# Editing a minibinder against a bacterial GNAT domain protein

The target was a bacterial acetyltransferase (GNAT) domain-containing protein.

Target sequence: MLFRRNRVEYSDGVIDLIPIHIGVLNRELALGHEQIWKITIHDQKQEIGQISYRDGEGRNVYYFGHIGYHIDPLYRGKHYAYRACRLLAREIRLSGKSSVVITCDPDNEASRKTCIKLGCFFERIADVPEDIYSRFEISHTKCRYIWHVESTDER

Starting minibinder: NEDEEFNTRRLEYQLFLEQNEGMLELYRDRLLANPELAGGYREVRAILREARRVEAEAGDDPEKVREFARLVRRARAILRDILERLRR

Structure prediction before any mutation:
């Protein structure tokens, strides 16, 4: 077994990202190496959501994005998704990327607001091919946002 | 249906204009300070200004709607190039 572990916790004093998984989760989906963190309120055990980062550059990543997240409904509206994304900036740079894709359903106003607050550029609404949405859980259209992480670090 | 696809594409282009004009304004000074990006920045801003004008005049005129779409697609290509250069 390797002597090194890739389980890194992050915090901004408001939330903590606590790693729960590292690896290739689904070879068929081919999103690359994926890391998943639970999101908790800082110094509390209360899980409020999860965030994932995957470093693939394959066809399916175009629609699933490099970053996925979910915040439990009771904790929405407090910018926790925004904070979680910002805490991932170091992981993204360590994987060798300066820009990543975040996707969301066009009707997901909360996620679109998070992308705007991060300073993402909007690219397009992409139609998901049938061979993807018939095999995997994903909507038929996705907004694609491009987050340039180095510009966020310059803030 | 064809009407739904048309409305989806027009809405996509309207979203591109609205959201990226704001982001380009926020990053104006950073992009203009970089000699490799300043030309593309000025060009994409000029195209989006023209796109907004054309969209405001378009109504249901199919030639104007096509012109709007062409301008947005051109702006998207330039923006993609800016973002690619930022990755390097």
């Amino acid at each position: 077994m390797l002597f090194r572990r890739n389980r890194v916790e992050y915090s901004d004093g408001v939330i903590d990202l606590i790693p729960i998984h590292i690896g290739v989760l689904n070879r068929e989906l081919a999103l690359g190496h994926e890391q998943i963190w639970k999101i908790t309120i800082h110094d509390q055990k209360q899980e409020i959501g999860q965030i994932s980062y995957r470093d693939g550059e394959g066809r399916n990543v175009y629609y699933f994005g490099h970053i996925g997240y979910h915040i439990d409904p009771l904790y929405r509206g407090k910018h926790y998704a925004y904070r979680a994304c910002r805490l991932l900036a170091r992981e993204i740079r360590l994987s060798g990327k300066s820009s990543v894709v975040i996707t969301c359903d066009p009707d997901n106003e909360a996620s679109r607001k998070t992308c705007i607050k991060l300073g993402c550029f909007f690219e397009r609404i992409a139609d998901v091919p049938e061979d993807i949405y018939s095999r995997f859980e994903i909507s038929h259209t996705k907004c694609r946002y491009i987050w340039h992480v180095e510009s966020t670090d310059e803030r | 249906n064809e009407d739904e696809e048309f409305n989806t594409r027009r809405l996509e282009y309207q979203l591109f204009l609205e959201q990226n004009e704001g982001m380009l304004e926020l990053y104006r000074d950073r992009l203009l300070a970089n000699p490799e990006l300043a030309g593309g920045y000025r060009e994409v801003r000029a195209i989006l200004r023209e796109a907004r004008r054309v969209e405001a005049e378009a109504g249901d005129d199919p030639e104007k709607v096509r012109e709007f779409a062409r301008l947005v697609r051109r702006a998207r290509a330039i923006l993609r190039d800016i973002l690619e250069r930022l990755r390097r």

All structures and binding outcomes here came from computational prediction, and none was measured.

## Round 1: Q19Y

Checked in silico, Q19Y looked like a downgrade from the starting design, our first template. Q19, on binder helix 1, had hydrogen-bonded to target Y145. Tyrosine instead hydrogen-bonded to target R112 and lay against R112, I116, F122 and Y145, but binder E12 lost its hydrogen bond to the backbone of target I125. The bulky ring may have displaced the helix.

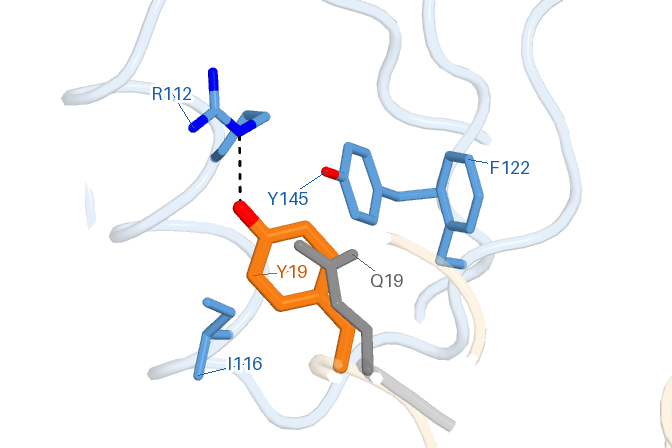
Q19Y beside target R112, I116, F122 and Y145, with the old side chain gray, the new one orange and target residues blue. Throughout, dashed lines are the polar contacts of just the one model drawn; some don't hold up in repeat predictions, and the text doesn't count them.

## Round 2: R30V/L79V

The R30V/L79V variant was predicted to bind far worse than the template, and it could not be placed reliably on the target. Binder R30, on helix 1, had made no lasting contact, while L79, on helix 3, had rested against target F121. Valine is shorter than leucine and less suited to helices, but the loss could not be assigned to either edit.

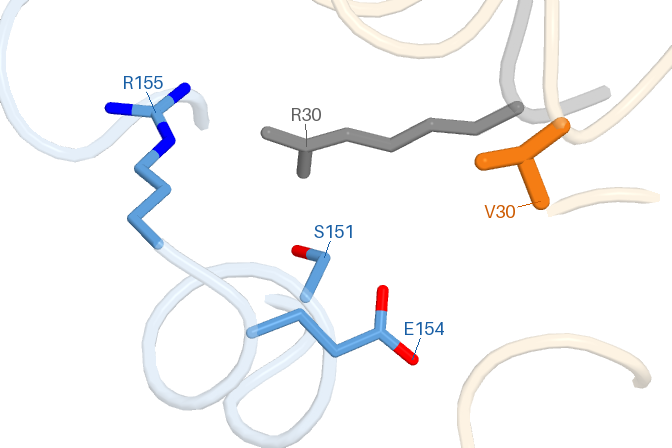
R30V near target S151, E154 and R155, with the variant laid onto the earlier pose.

## Round 3: E12S/F16W

What E12S/F16W did to predicted binding was reduce it sharply, leaving no trustworthy docked arrangement. On helix 1, E12 had formed a salt bridge with target R124, touched R124 and I125, and hydrogen-bonded to the I125 backbone. Binder F16 had lain against target F122. Serine may have been too short, tryptophan too large, or both.

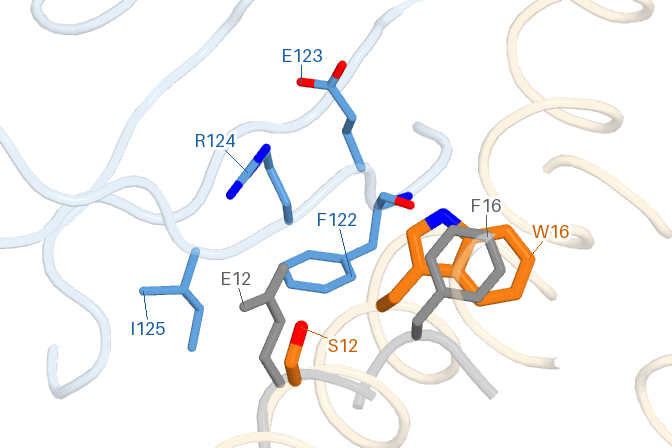
E12S/F16W near target F122, E123, R124 and I125, with the variant laid onto the earlier pose.

## Round 4: L26I

With L26I, predicted affinity was neither raised nor lowered appreciably. The helix 1 leucine had only grazed target R155, and isoleucine made no lasting contact, so there was probably little to lose. The template stayed.

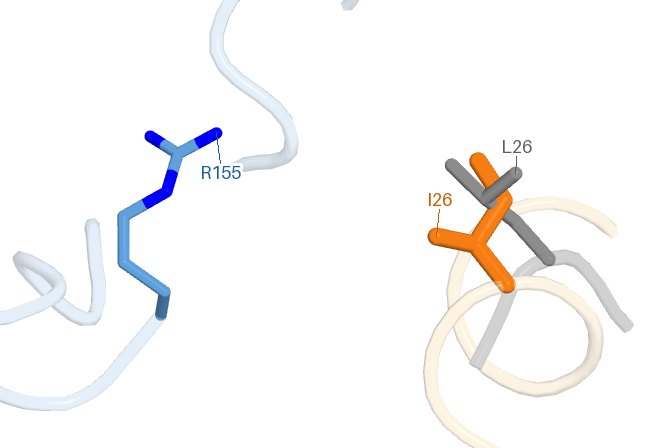
L26I near target R155.

## Round 5: R30L

In silico, R30L looked like a downgrade. Neither arginine nor leucine at binder position 30 held a contact with the target, so the contacts did not explain the result.

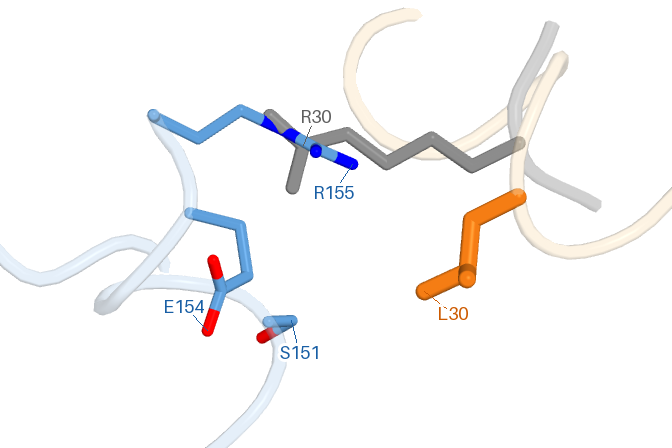
R30L near target S151, E154 and R155.

## Round 6: L15F

The L15F variant was modelled as about as good a binder as the template. On helix 1, leucine had touched target F122, and phenylalanine also reached R112 and I125. Binder Q19 meanwhile traded its hydrogen bond with target Y145 for one with the C120 backbone. The site seemed to accept a larger hydrophobic group without rewarding it, and the edit was not kept.

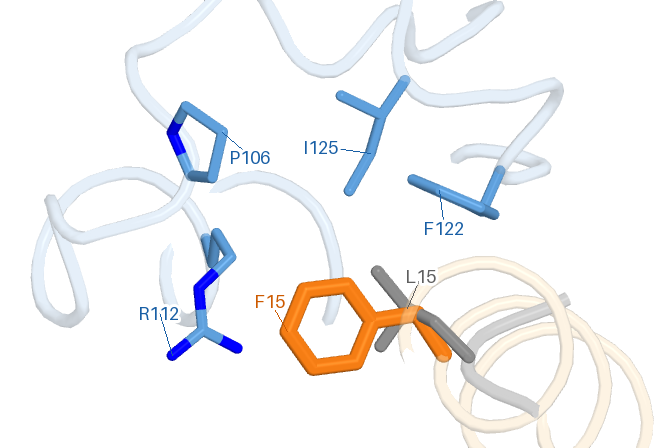
L15F among target P106, R112, F122 and I125.

## Round 7: L79H

The predicted effect of L79H was to reduce binding greatly, and no dependable complex emerged. Histidine put a polar ring where leucine had met target F121. Together with the earlier variant containing L79V, this suggested that the position needed a hydrophobic side chain with leucine's reach.

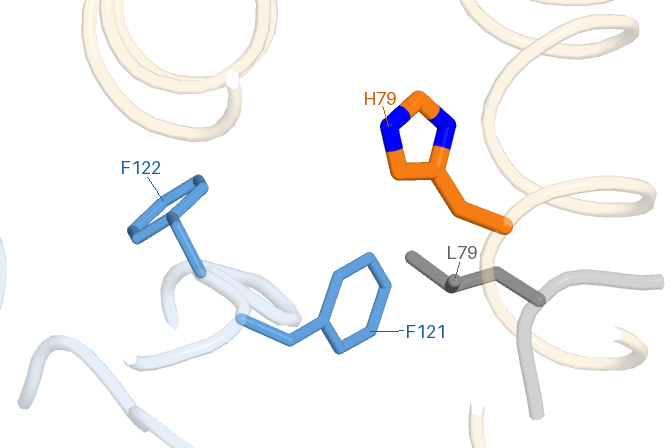
L79H near target F121 and F122.

## Round 8: L83A

L83A lowered the computed affinity relative to the template. On helix 3, leucine had nestled against target F121 and I146, whereas alanine only brushed F121 and H148. Binder L24 also lost contact with F121, and binder E12 lost its bond to the target I125 backbone. Removing nonpolar bulk probably loosened the fit beyond the edited site.

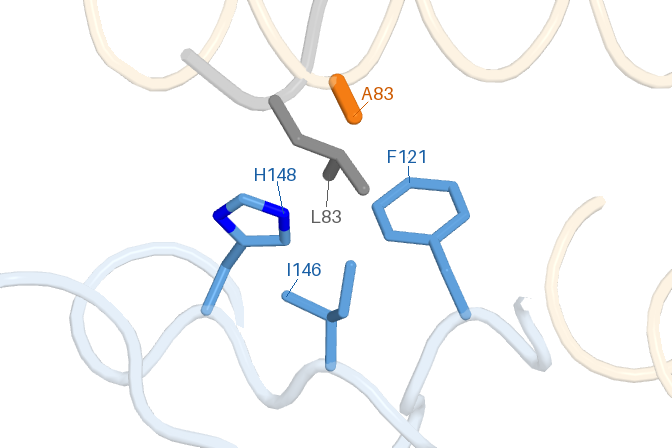
L83A near target F121, I146 and H148.

## Round 9: Q19N

Checked computationally, Q19N looked like an upgrade, and it became the template. Glutamine had hydrogen-bonded to target Y145. Asparagine, one methylene shorter, bonded to the backbone of target C120 and sat against F122. Given the result with tyrosine, a compact amide plausibly suited this spot by reaching the backbone without crowding its neighbors.

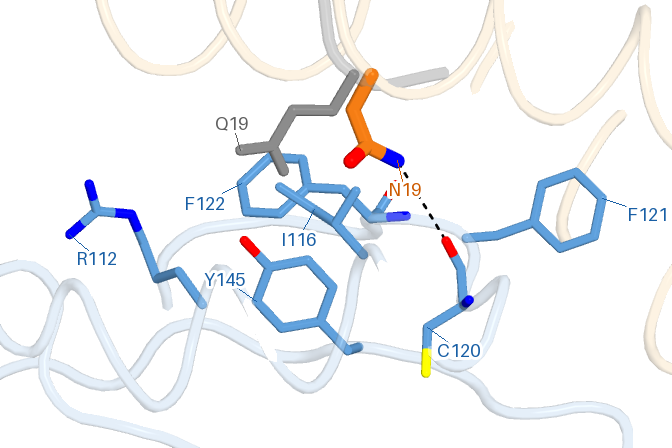
Q19N among target R112, I116, C120, F121, F122 and Y145.

## Round 10: N20K

The N20K variant was predicted to be a far worse binder than the template, with no credible placement on the target. N20, on helix 1, had touched target F122 and hydrogen-bonded to its backbone. Lysine is long, charged and unable to accept a hydrogen bond through its side chain, so it probably could not stand in for the small amide.

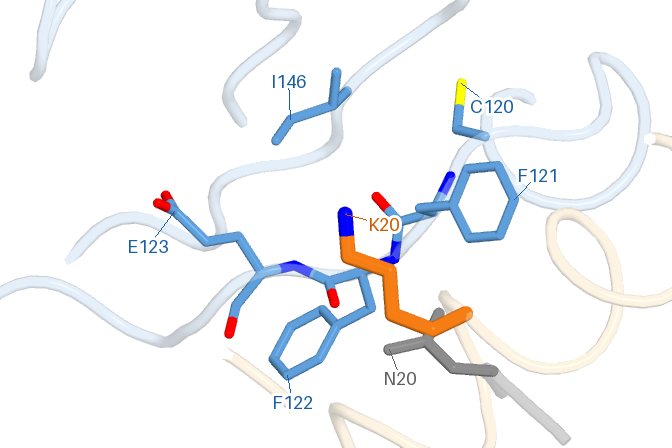
N20K near target C120, F121, F122, E123 and I146, with the variant laid onto the earlier pose.

## Round 11: M23L/R76K

What M23L/R76K did to predicted binding was improve it greatly, and both edits entered the template. On helix 1, leucine kept methionine's contacts with target G119, C120 and F121. On helix 3, R76 had lain against target E123 and R124, close to the latter's like charge. Lysine instead hydrogen-bonded to the target F122 backbone.

The binder also shifted on the target. Its E12 gained contact with F122, and its L15 with R112 and I125, while its N20 lost the bond to the F122 backbone and its L24 and Y27 left F121. Relief of charge repulsion and a better seating of helix 1 may both have helped, but neither edit was tested alone.

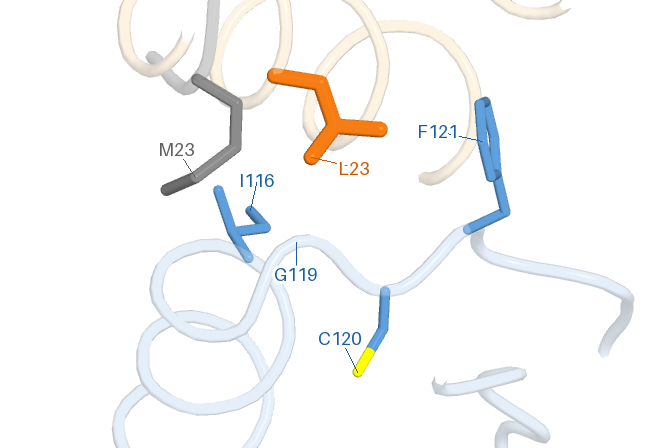
M23L beside target I116, G119, C120 and F121, with the old binder laid onto the new pose.

## Round 12: T8R/F16M

T8R/F16M raised the predicted affinity, and the pair was carried forward. Near the start of helix 1, threonine had scarcely reached target I125. Arginine lay along I125 and formed a salt bridge with target D127. At binder position 16, methionine kept phenylalanine's contact with target F122 but not with E123. The new charge pair was a plausible contributor, though flexible methionine may also have fitted better.

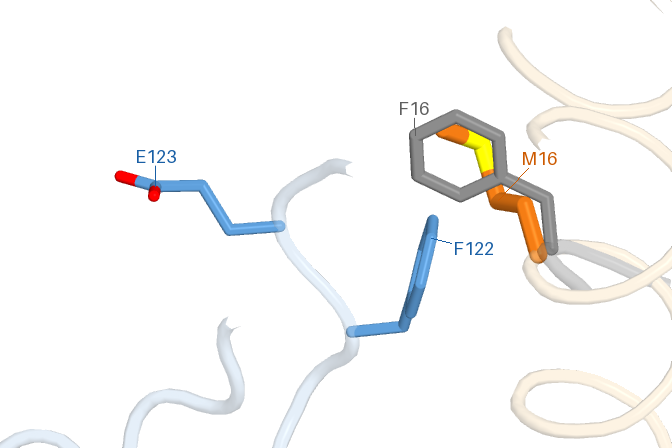
F16M beside target F122 and E123.

## Round 13: L11F

In silico, L11F looked like a step down from the template. Both side chains, on helix 1, rested against target I125. The rigid ring may have fitted less comfortably, but the contacts gave no clear reason.

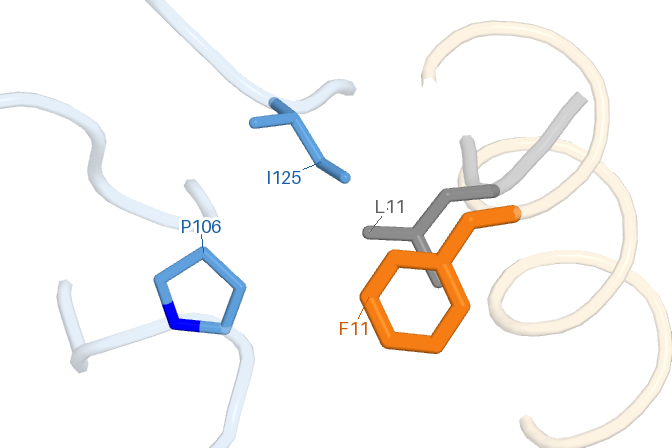
L11F near target P106 and I125.

## Round 14: L26V

The L26V variant was expected to bind about as well as the template, which stayed unchanged. Leucine by now lay against target K117, while valine only skimmed I116 and K117. Binder L23 gained contact with target I116, and binder Y27 with G119, perhaps compensating. As with isoleucine, position 26 appeared tolerant.

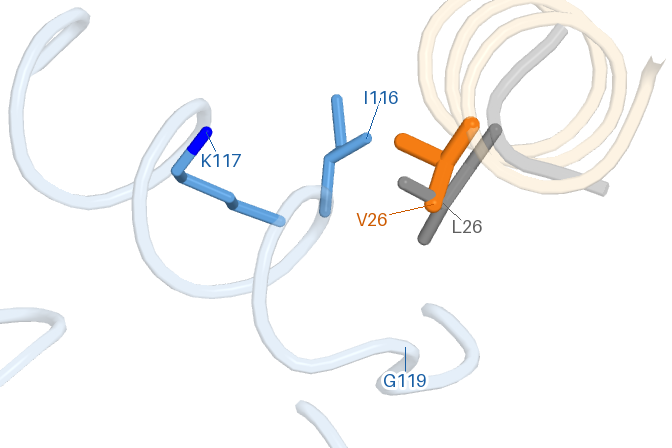
L26V near target I116, K117 and G119.

## Round 15: L15H/E18V

The computed effect of L15H/E18V was a steep drop in binding, with the binder's placement left uncertain. On helix 1, L15 had sat among target R112, F122 and I125, and E18 had formed a salt bridge with R112. The pair made a hydrophobic contact more polar and removed a complementary charge, and either change could have been responsible.

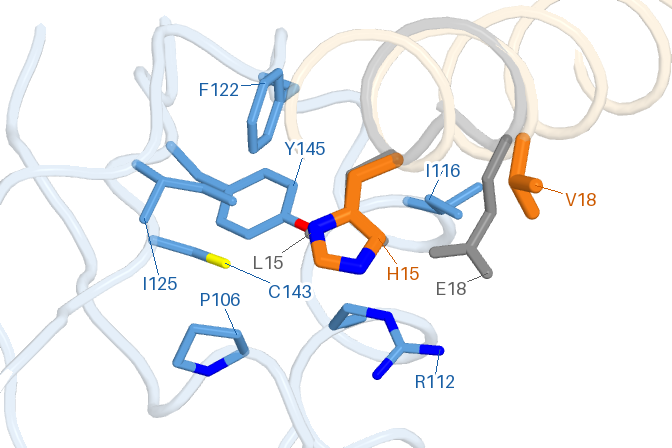
L15H/E18V near target P106, R112, I116, F122, I125, C143 and Y145, with the variant laid onto the earlier pose.

## Round 16: E12N

With E12N, predicted affinity was essentially unchanged, and the edit was not adopted. Asparagine lost glutamate's contact with target R124 but still touched F122 and I125 and hydrogen-bonded to the I125 backbone. Binder R30 also gained contact with target R155. The backbone bond probably mattered more here than the negative charge.

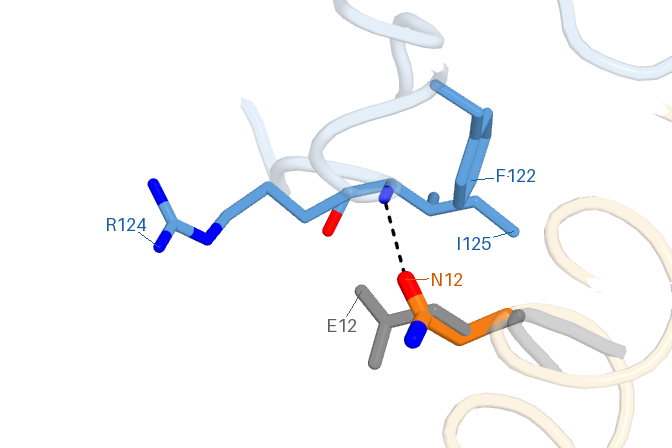
E12N beside target F122, R124 and I125.

## The final design

The best design was the template from round 12, carrying T8R/F16M/Q19N/M23L/R76K. It was predicted to bind far better than the starting design, with a confidently modelled interface.

Final sequence: NEDEEFNRRRLEYQLMLENNEGLLELYRDRLLANPELAGGYREVRAILREARRVEAEAGDDPEKVREFARLVRRAKAILRDILERLRR

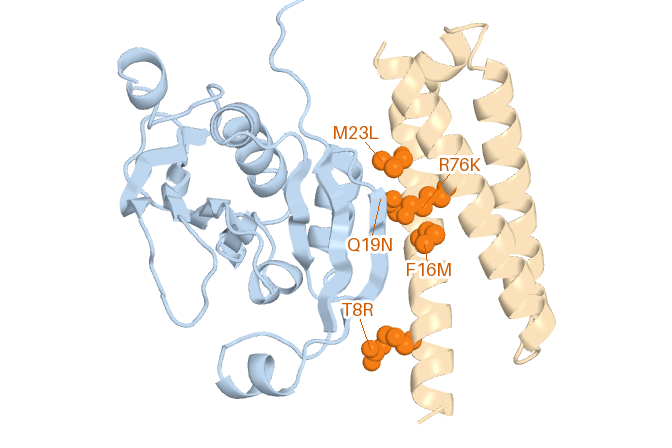
The final complex, with the target pale blue, the binder pale orange and side chains that differ from the start as orange spheres.

## What this target wants from a binder

The predictions favored hydrophobic cover for target F121, F122 and I125. Binder L23, L79 and L83 surrounded F121, joined by K76 and R80. Binder L15 and M16 covered F122, and L11 and L15 met I125. Leucine was the preferred choice at 11, 79 and 83, while 15 also accepted phenylalanine and 26 tolerated isoleucine or valine.

The predictions also favored polar side chains that reached the target backbone: asparagine at binder 19 for C120 and F122, glutamate or asparagine at 12 for I125, and lysine at 76 for F122. Binder R8 and E18 supplied opposite charges to target D127 and R112. Positions 8, 16, 18, 23 and 76 were changed only in pairs, so their individual worth remained uncertain.

The models argued against aromatic bulk at binder 11 or 19, lysine at 20, leucine at 30, histidine at 79 and alanine at 83, as well as the pairs R30V/L79V, E12S/F16W and L15H/E18V. Overall, they favored well-fitted hydrophobic side chains and backbone hydrogen bonds over simply touching more of the target.